The starting design was a 68-residue minibinder that sat with its first strand paired to a strand of its target, an RCK N-terminal domain-containing protein from Flavobacteriaceae. Its first helix and second strand rested against the neighboring target helices. All structures and outcomes here were predicted rather than measured, and real binding may differ.

Target: MKKGVIVVFEKNDIDVLEKFPLKSFFNKQLKICLVNNGNDNKILKLLFKLKESSKFDISILNLRKEKASMAAVKAGVRFLSKTEDINLIVHTPPKNIFNKNLMKKMLKISDDDLALKIDERVLLRKVYALDELINC

Starting binder: DEEEIFYFLLEKFEGAAKIQGLNEKEKLEVVYELLEQAKAKGISSEELKKNDVFFVYDNGKWIFEEEN

Structure prediction before any mutation:
Amino acid sequence: MKKGVIVVFEKNDIDVLEKFPLKSFFNKQLKICLVNNGNDNKILKLLFKLKESSKFDISILNLRKEKASMAAVKAGVRFLSKTEDINLIVHTPPKNIFNKNLMKKMLKISDDDLALKIDERVLLRKVYALDELINC
Amino acid sequence: DEEEIFYFLLEKFEGAAKIQGLNEKEKLEVVYELLEQAKAKGISSEELKKNDVFFVYDNGKWIFEEEN
């Protein structure tokens, strides 16, 4: 199963981005979508640096205006939905990526787990907030 | 209309090009690629201006998406 992860960065997230834990994305079947919500030049520069320092499958979305967080998520979903092999899309603010237990649980979700949650409907893609998806 | 789309995309992409460190030739190459994407989608300059755009950097290439 290939998963999409959308991380939405606001202009106040510079410090979080400088410490961003790329190693939490240890699964190579993951498409990472980093969203610059608000066209902040410092955020965009750090996102490029992060992508260049990594071998992960990272896409950078540069929104030209600051939007409500869910509008920024919708932009990421629109882009990721063009990839036919993504079965699960998870969105999160950056801070949740630092929670190792949360990330491990998300990365372990299988096709069988999704089938149990959606067995009554045919859904081509699933979009969840990270903490919504994980029942702790 | 093609010329209007080109200048719109050039204007809107300028910031990202500067931050990525593209020189003038590289920037224009990207904008021409974005123009070809707009032509392939059949998007008019009026639609593009109305909806505005956001830019995605993916697999070493720039893509635009309409904001609507």
């Amino acid at each position: 199963m290939k998963k999409g992860v959308i991380v939405v960065f606001e202009k106040n997230d510079i410090d979080v981005l400088e410490k961003f834990p790329l190693k939490s994305f240890f699964n190579k079947q993951l498409k990472i979508c980093l969203v610059n919500n608000g066209n902040d030049n410092k955020i965009l520069k750090l996102l490029f640096k992060l992508k260049e320092s990594s071998k992960f499958d990272i896409s950078i979305l540069n929104l030209r205006k600051e939007k409500a967080s869910m509008a920024a998520v919708k932009a990421g979903v629109r882009f990721l939905s063009k990839t036919e092999d993504i079965n699960l899309i998870v969105h999160t603010p950056p801070k949740n990526i630092f929670n190792k237990n949360l990330m491990k649980k998300m990365l372990k979700i299988s096709d069988d787990d999704l089938a149990l949650k959606i067995d009554e409907r045919v859904l081509l893609r699933k979009v969840y907030a990270l903490d919504e998806l994980i029942n702790c | 209309d093609e010329e209007e789309i080109f200048y719109f995309l050039l204007e809107k992409f300028e910031g990202a090009a500067k931050i990525q460190g593209l020189n003038e030739k590289e920037k224009l190459e990207v904008v021409y690629e974005l123009l070809e994407q707009a032509k392939a989608k059949g998007i008019s300059s009026e639609e593009l201006k109305k909806n505005d755009v956001f830019f995605v950097y993916d697999n070493g290439k720039w893509i635009f998406e309409e904001e609507n």

The backbones of binder F55 and Y57 hydrogen-bonded to target N62 and I60. On one side of this pairing, binder F54 and V56 covered a hydrophobic patch formed by target L61, L63, A75 and F79. On the other, binder Q20, Y57 and W62 gathered around target F48. Each variant was built on the best design so far, called the reference, and compared with it.

## Variant 1: I19T + L22F

Computed binding went down sharply with I19T + L22F. Binder I19, in the first helix, had rested against target N41, L44 and K45, while loop residue L22 had no steady partner. The variant could not be placed reliably, and neither swap could be blamed alone.

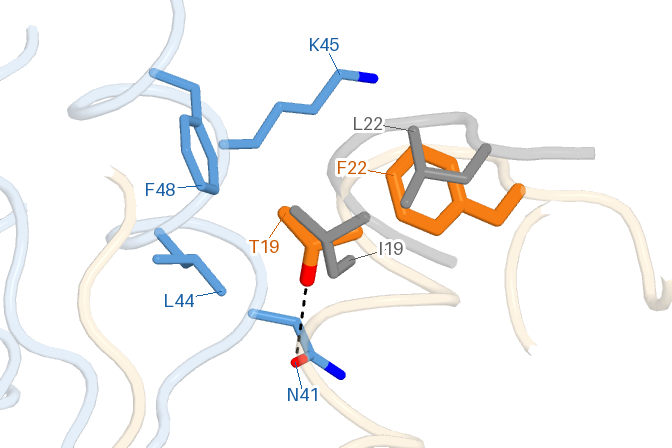
I19T + L22F near target N41, L44, K45 and F48, with old side chains gray, new ones orange and target residues blue. Each close-up shows one of several predicted models, with close polar atoms joined by dashes; the discussion ignores those that don't recur across predictions.

## Variant 2: Y57D

Y57D was expected to hurt badly. The binder's tyrosine had lain against target F48 and K51, and no dependable pose emerged without it. A short, charged aspartate probably could not replace that broad ring.

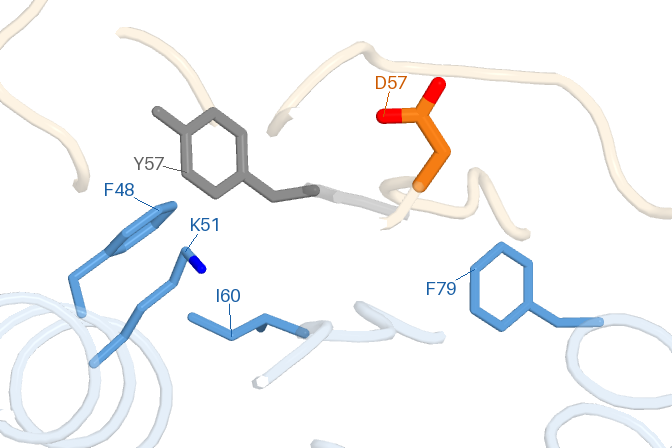
Y57D overlaid on the reference pose, with target F48, K51 and I60.

## Variant 3: V56I

V56I was computed to be favorable and became the reference. Like valine, isoleucine touched target L61 and F79. Both are branched residues suited to strands, and the extra carbon may have filled the patch more snugly.

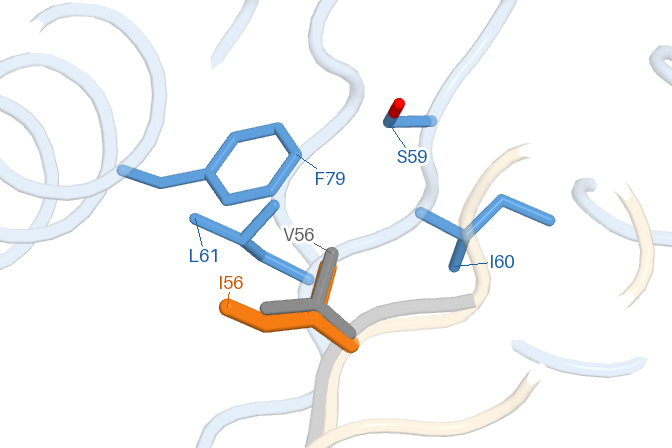
V56I beside target L61 and F79.

## Variant 4: V53P + F55Y

The strand swaps V53P + F55Y sent computed binding far down. Target R64 had hydrogen-bonded to the binder's V53 backbone and leaned on its F55 ring, but the new arrangement was uncertain. Proline can disrupt strands, though its effect was not separated from the tyrosine's.

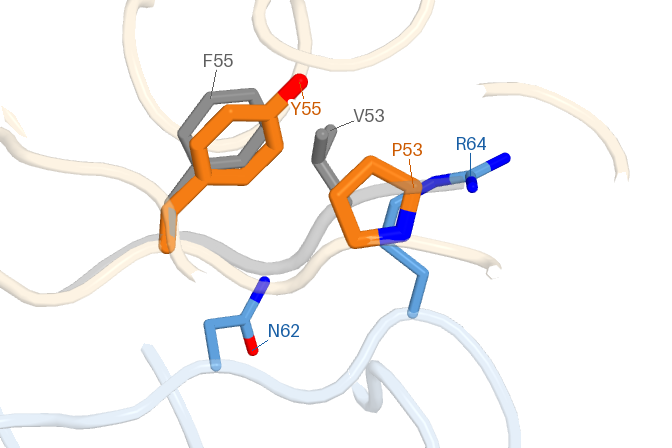
V53P + F55Y beside target N62 and R64.

## Variant 5: Q20I + F55Q + D58W

Together, Q20I + F55Q + D58W were computed to be strongly unfavorable, leaving no credible pose. Binder Q20 and F55 had touched target F48 and R64, respectively. Binder D58 had made a salt bridge to target K31 and a hydrogen bond to S59. Losing that acid may have contributed.

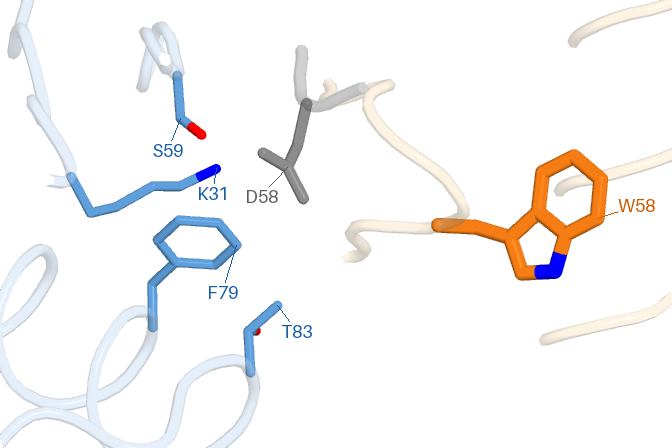
D58W overlaid on the reference pose, with target K31, S59 and F79.

## Variant 6: D52Q + E67W

The loop swaps D52Q + E67W were expected to hurt considerably. The binder's acids had formed salt bridges with target R64 and K67. Glutamine instead hydrogen-bonded to target K67, and tryptophan lay against target K74 and R78, apparently a poor trade on this positively charged surface.

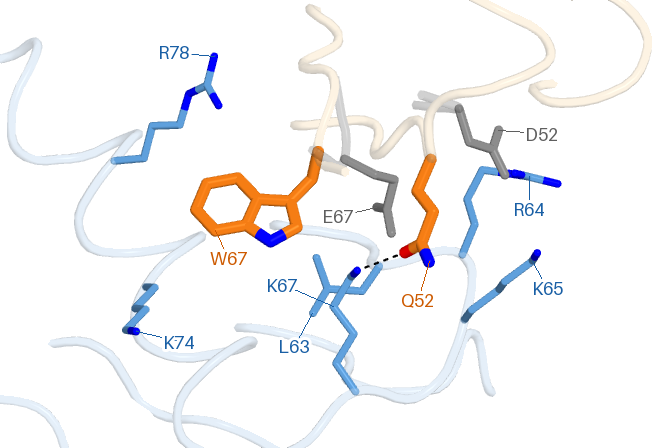
D52Q + E67W among target R64, K67, K74 and R78.

## Variant 7: E65Q + E66Q

With E65Q + E66Q in the second strand, computed binding went down steeply. Binder position 65 traded its salt bridge with target K82 for contacts with target R78 and the A75 backbone. Position 66 lost its backbone hydrogen bond to target R78, although binder N68 gained a bond to that arginine. Removing both negative charges plausibly weakened the attraction.

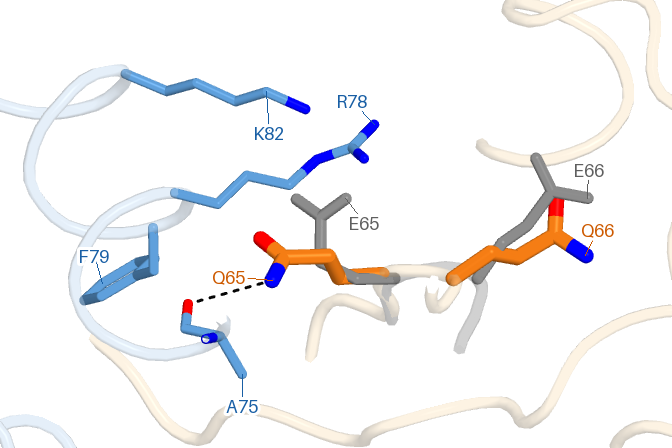
E65Q + E66Q beside target A75, R78 and K82.

## Variant 8: I19Q + E65A

I19Q + E65A was computed to be highly unfavorable. It replaced the hydrophobic side chain against target L44 and the acid paired with target K82. With no trustworthy pose, the costlier change was unclear.

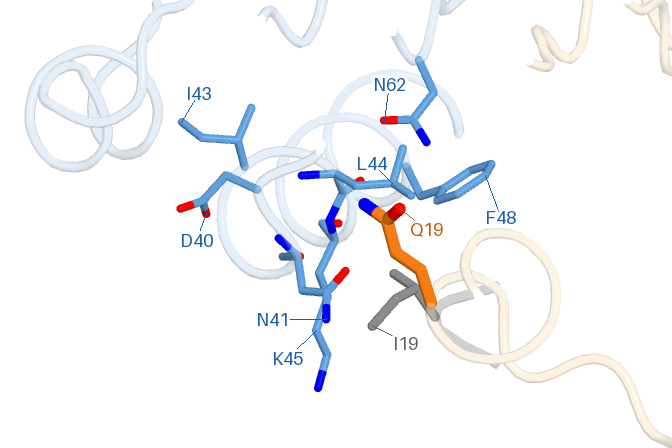
I19Q overlaid on the reference pose, with target N41, L44 and K45.

## Variant 9: V53D

V53D drove computed binding far down, and the binder's placement became uncertain. The valine had bonded to target R64 through its backbone, so that contact did not explain the loss. Aspartate's poor fit in strands was one possible cause.

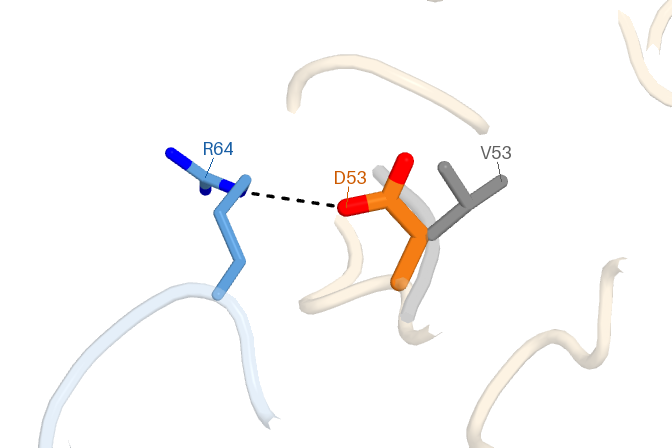
V53D next to target R64.

## Variant 10: F55A

F55A was expected to hurt severely, and no reliable complex emerged. Alanine could in principle keep the backbone pairing with target N62 but could hardly cover target R64, suggesting that side-chain bulk mattered.

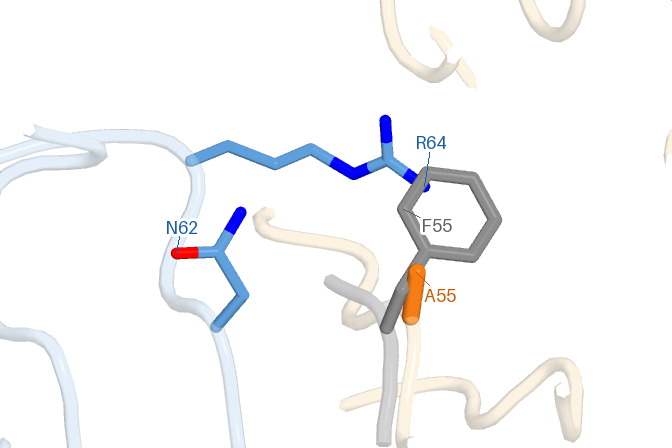
F55A with target N62 and R64.

## Variant 11: Y57L

Computed binding went down a long way with Y57L, leaving the pose in doubt. Since both leucine and aspartate fared poorly, target F48 and K51 seemed to favor tyrosine's flat ring over hydrophobicity alone.

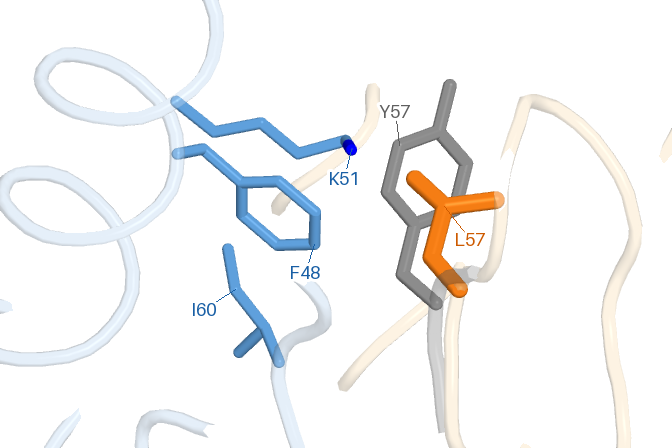
Y57L near target F48, K51 and I60.

## Variant 12: G15S + A16V + I19T

The first-helix swaps G15S + A16V + I19T were expected to help and joined V56I in the reference. Serine brushed target N39 and N41, where glycine had no steady contact. Valine settled against target L44, which alanine had only grazed. Threonine hydrogen-bonded to target N41 while still touching L44 and K45, though binder V53 lost its bond to target R64. I19T had also appeared in the unfavorable first variant, so the accompanying changes apparently mattered.

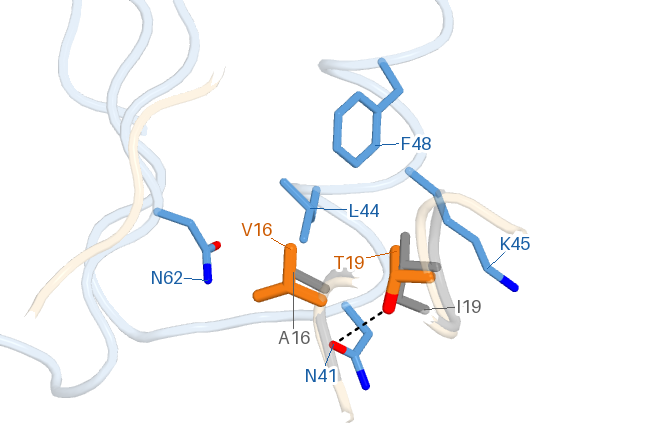
A16V + I19T beside target N41, L44 and K45.

## Variant 13: V16Y + F54M

V16Y + F54M was computed to be unfavorable. Tyrosine kept target L44 and reached N39, N62 and R64, while methionine kept target L61, L63 and A75 but lost R78. Despite other new contacts, binder F55 came off target R64 and binder I63 off target F79, hinting that the swaps disturbed useful packing.

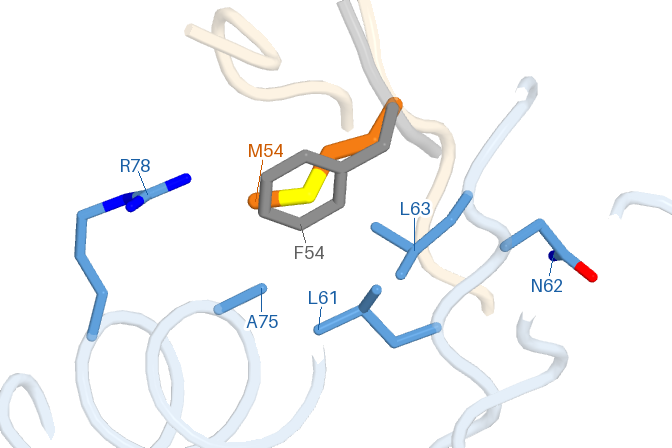
F54M among target L61, L63, A75 and R78.

## Variant 14: N51Y

N51Y, in the third helix, brought computed binding down. Neither side chain consistently touched the target, so the contacts offered no explanation.

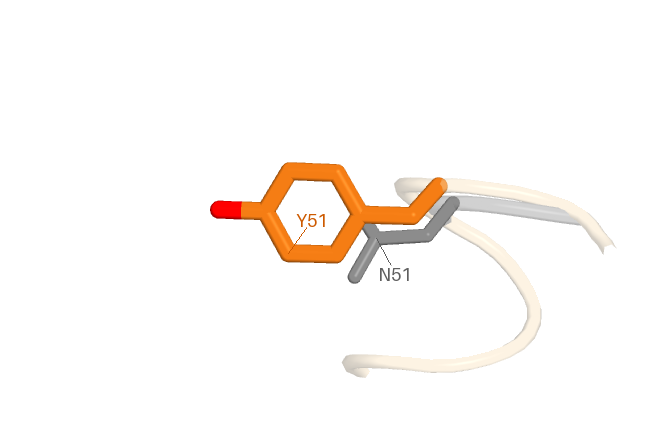
N51Y, with no target residue close enough to draw.

## Variant 15: F55L + E67Q

F55L + E67Q was expected to hurt. Leucine preserved the backbone bond to target N62 but no longer covered R64. Glutamine exchanged the salt bridge with target K67 for contacts with target A71 and A75. Binder D52 picked up that lysine, seemingly without making up the losses.

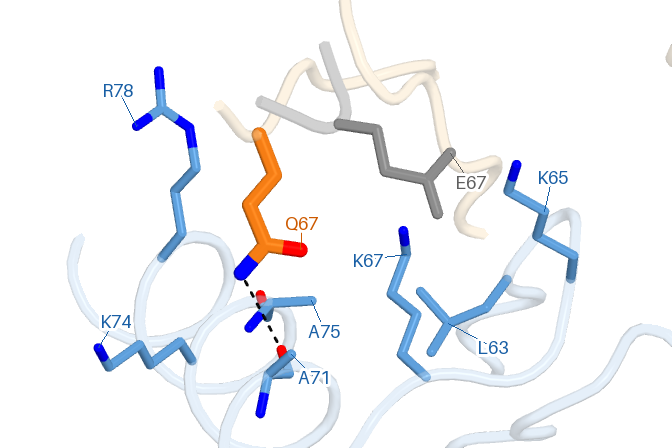
E67Q near target K67, A71 and A75.

## Variant 16: K12G + Q20L

Computed binding went up with K12G + Q20L, and both first-helix swaps entered the reference. Glycine removed a positive charge beside target R64. Leucine kept glutamine's contact with target F48 and added L44, while binder S15 gained a hydrogen bond to target N39. Less repulsion, better hydrophobic packing or both could have been responsible.

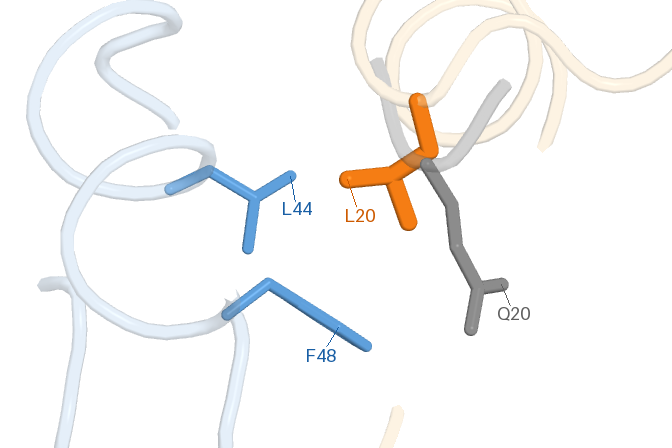
Q20L beside target L44 and F48.

## Variant 17: F54W

F54W was computed to be unfavorable. Tryptophan retained target L63 and A75 but lost L61, perhaps because the larger ring sat awkwardly in the patch.

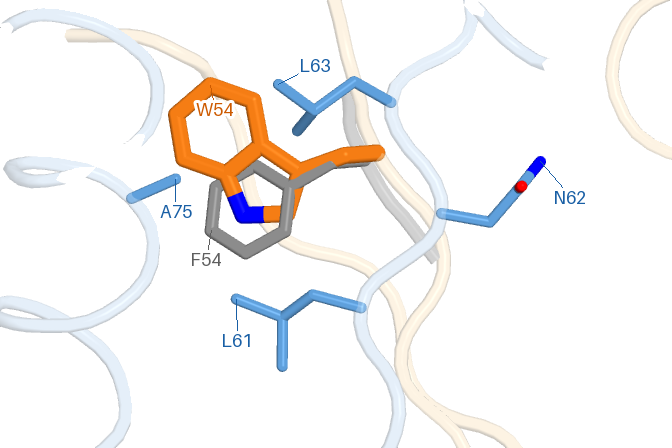
F54W with target L61, L63 and A75.

## Variant 18: L28I + F54I + E65Q

L28I + F54I + E65Q left computed binding about level, so the reference stayed. Binder position 28, in the second helix, had no steady target contact either way. Binder I54 held target L61 and L63 but lost A75. Binder Q65 gave up the salt bridge to target K82, bonded to the backbones of target A75 and F79, and touched F79 as binder I63 left it. Gains and losses may have canceled.

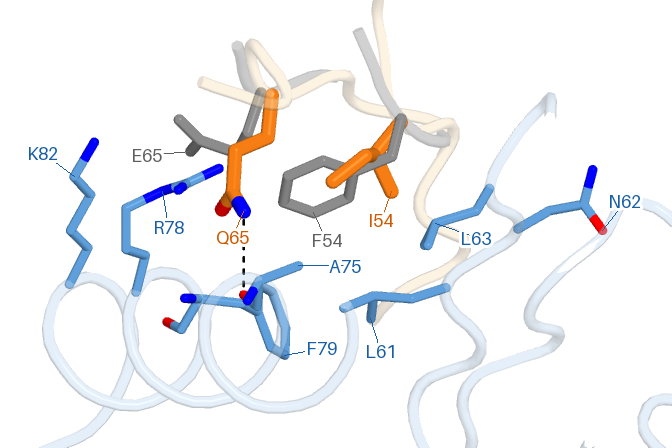
F54I + E65Q among target L61, L63, A75, F79 and K82.

## What the predictions favored

Variant 16 was the best design, with computed binding far above the start. It carried K12G + G15S + A16V + I19T + Q20L + V56I.

Final binder: DEEEIFYFLLEGFESVAKTLGLNEKEKLEVVYELLEQAKAKGISSEELKKNDVFFIYDNGKWIFEEEN

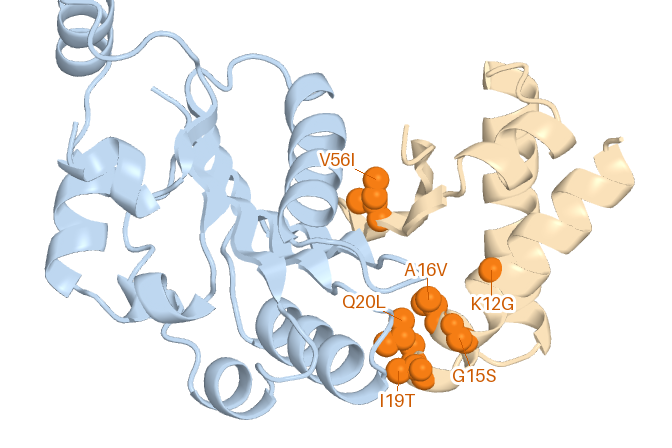
The final complex, with the target pale blue, the binder pale orange and side chains changed from the start as orange spheres.

The predictions favored a binder strand paired with target I60 and N62, carrying aromatic F55 against target R64 and Y57 against target F48 and K51. On the strand's other face, isoleucine at 56 and phenylalanine at 54 suited the hydrophobic patch, although isoleucine at 54 was tolerated in one combination.

In the binder's first helix, the favored combinations put hydrophobic residues at 16 and 20 against target L44, small hydroxyl-bearing ones at 15 and 19 near target N39 and N41, and no positive charge at 12. Binder acids at 52, 58, 65 and 67 complemented target R64, K31, K82 and K67, though the one at 65 appeared replaceable.

The predictions argued against losing the rings at binder positions 55 and 57, putting tryptophan at 54, placing poor strand formers at 53, or removing pairs of acids that faced the target's basic rim.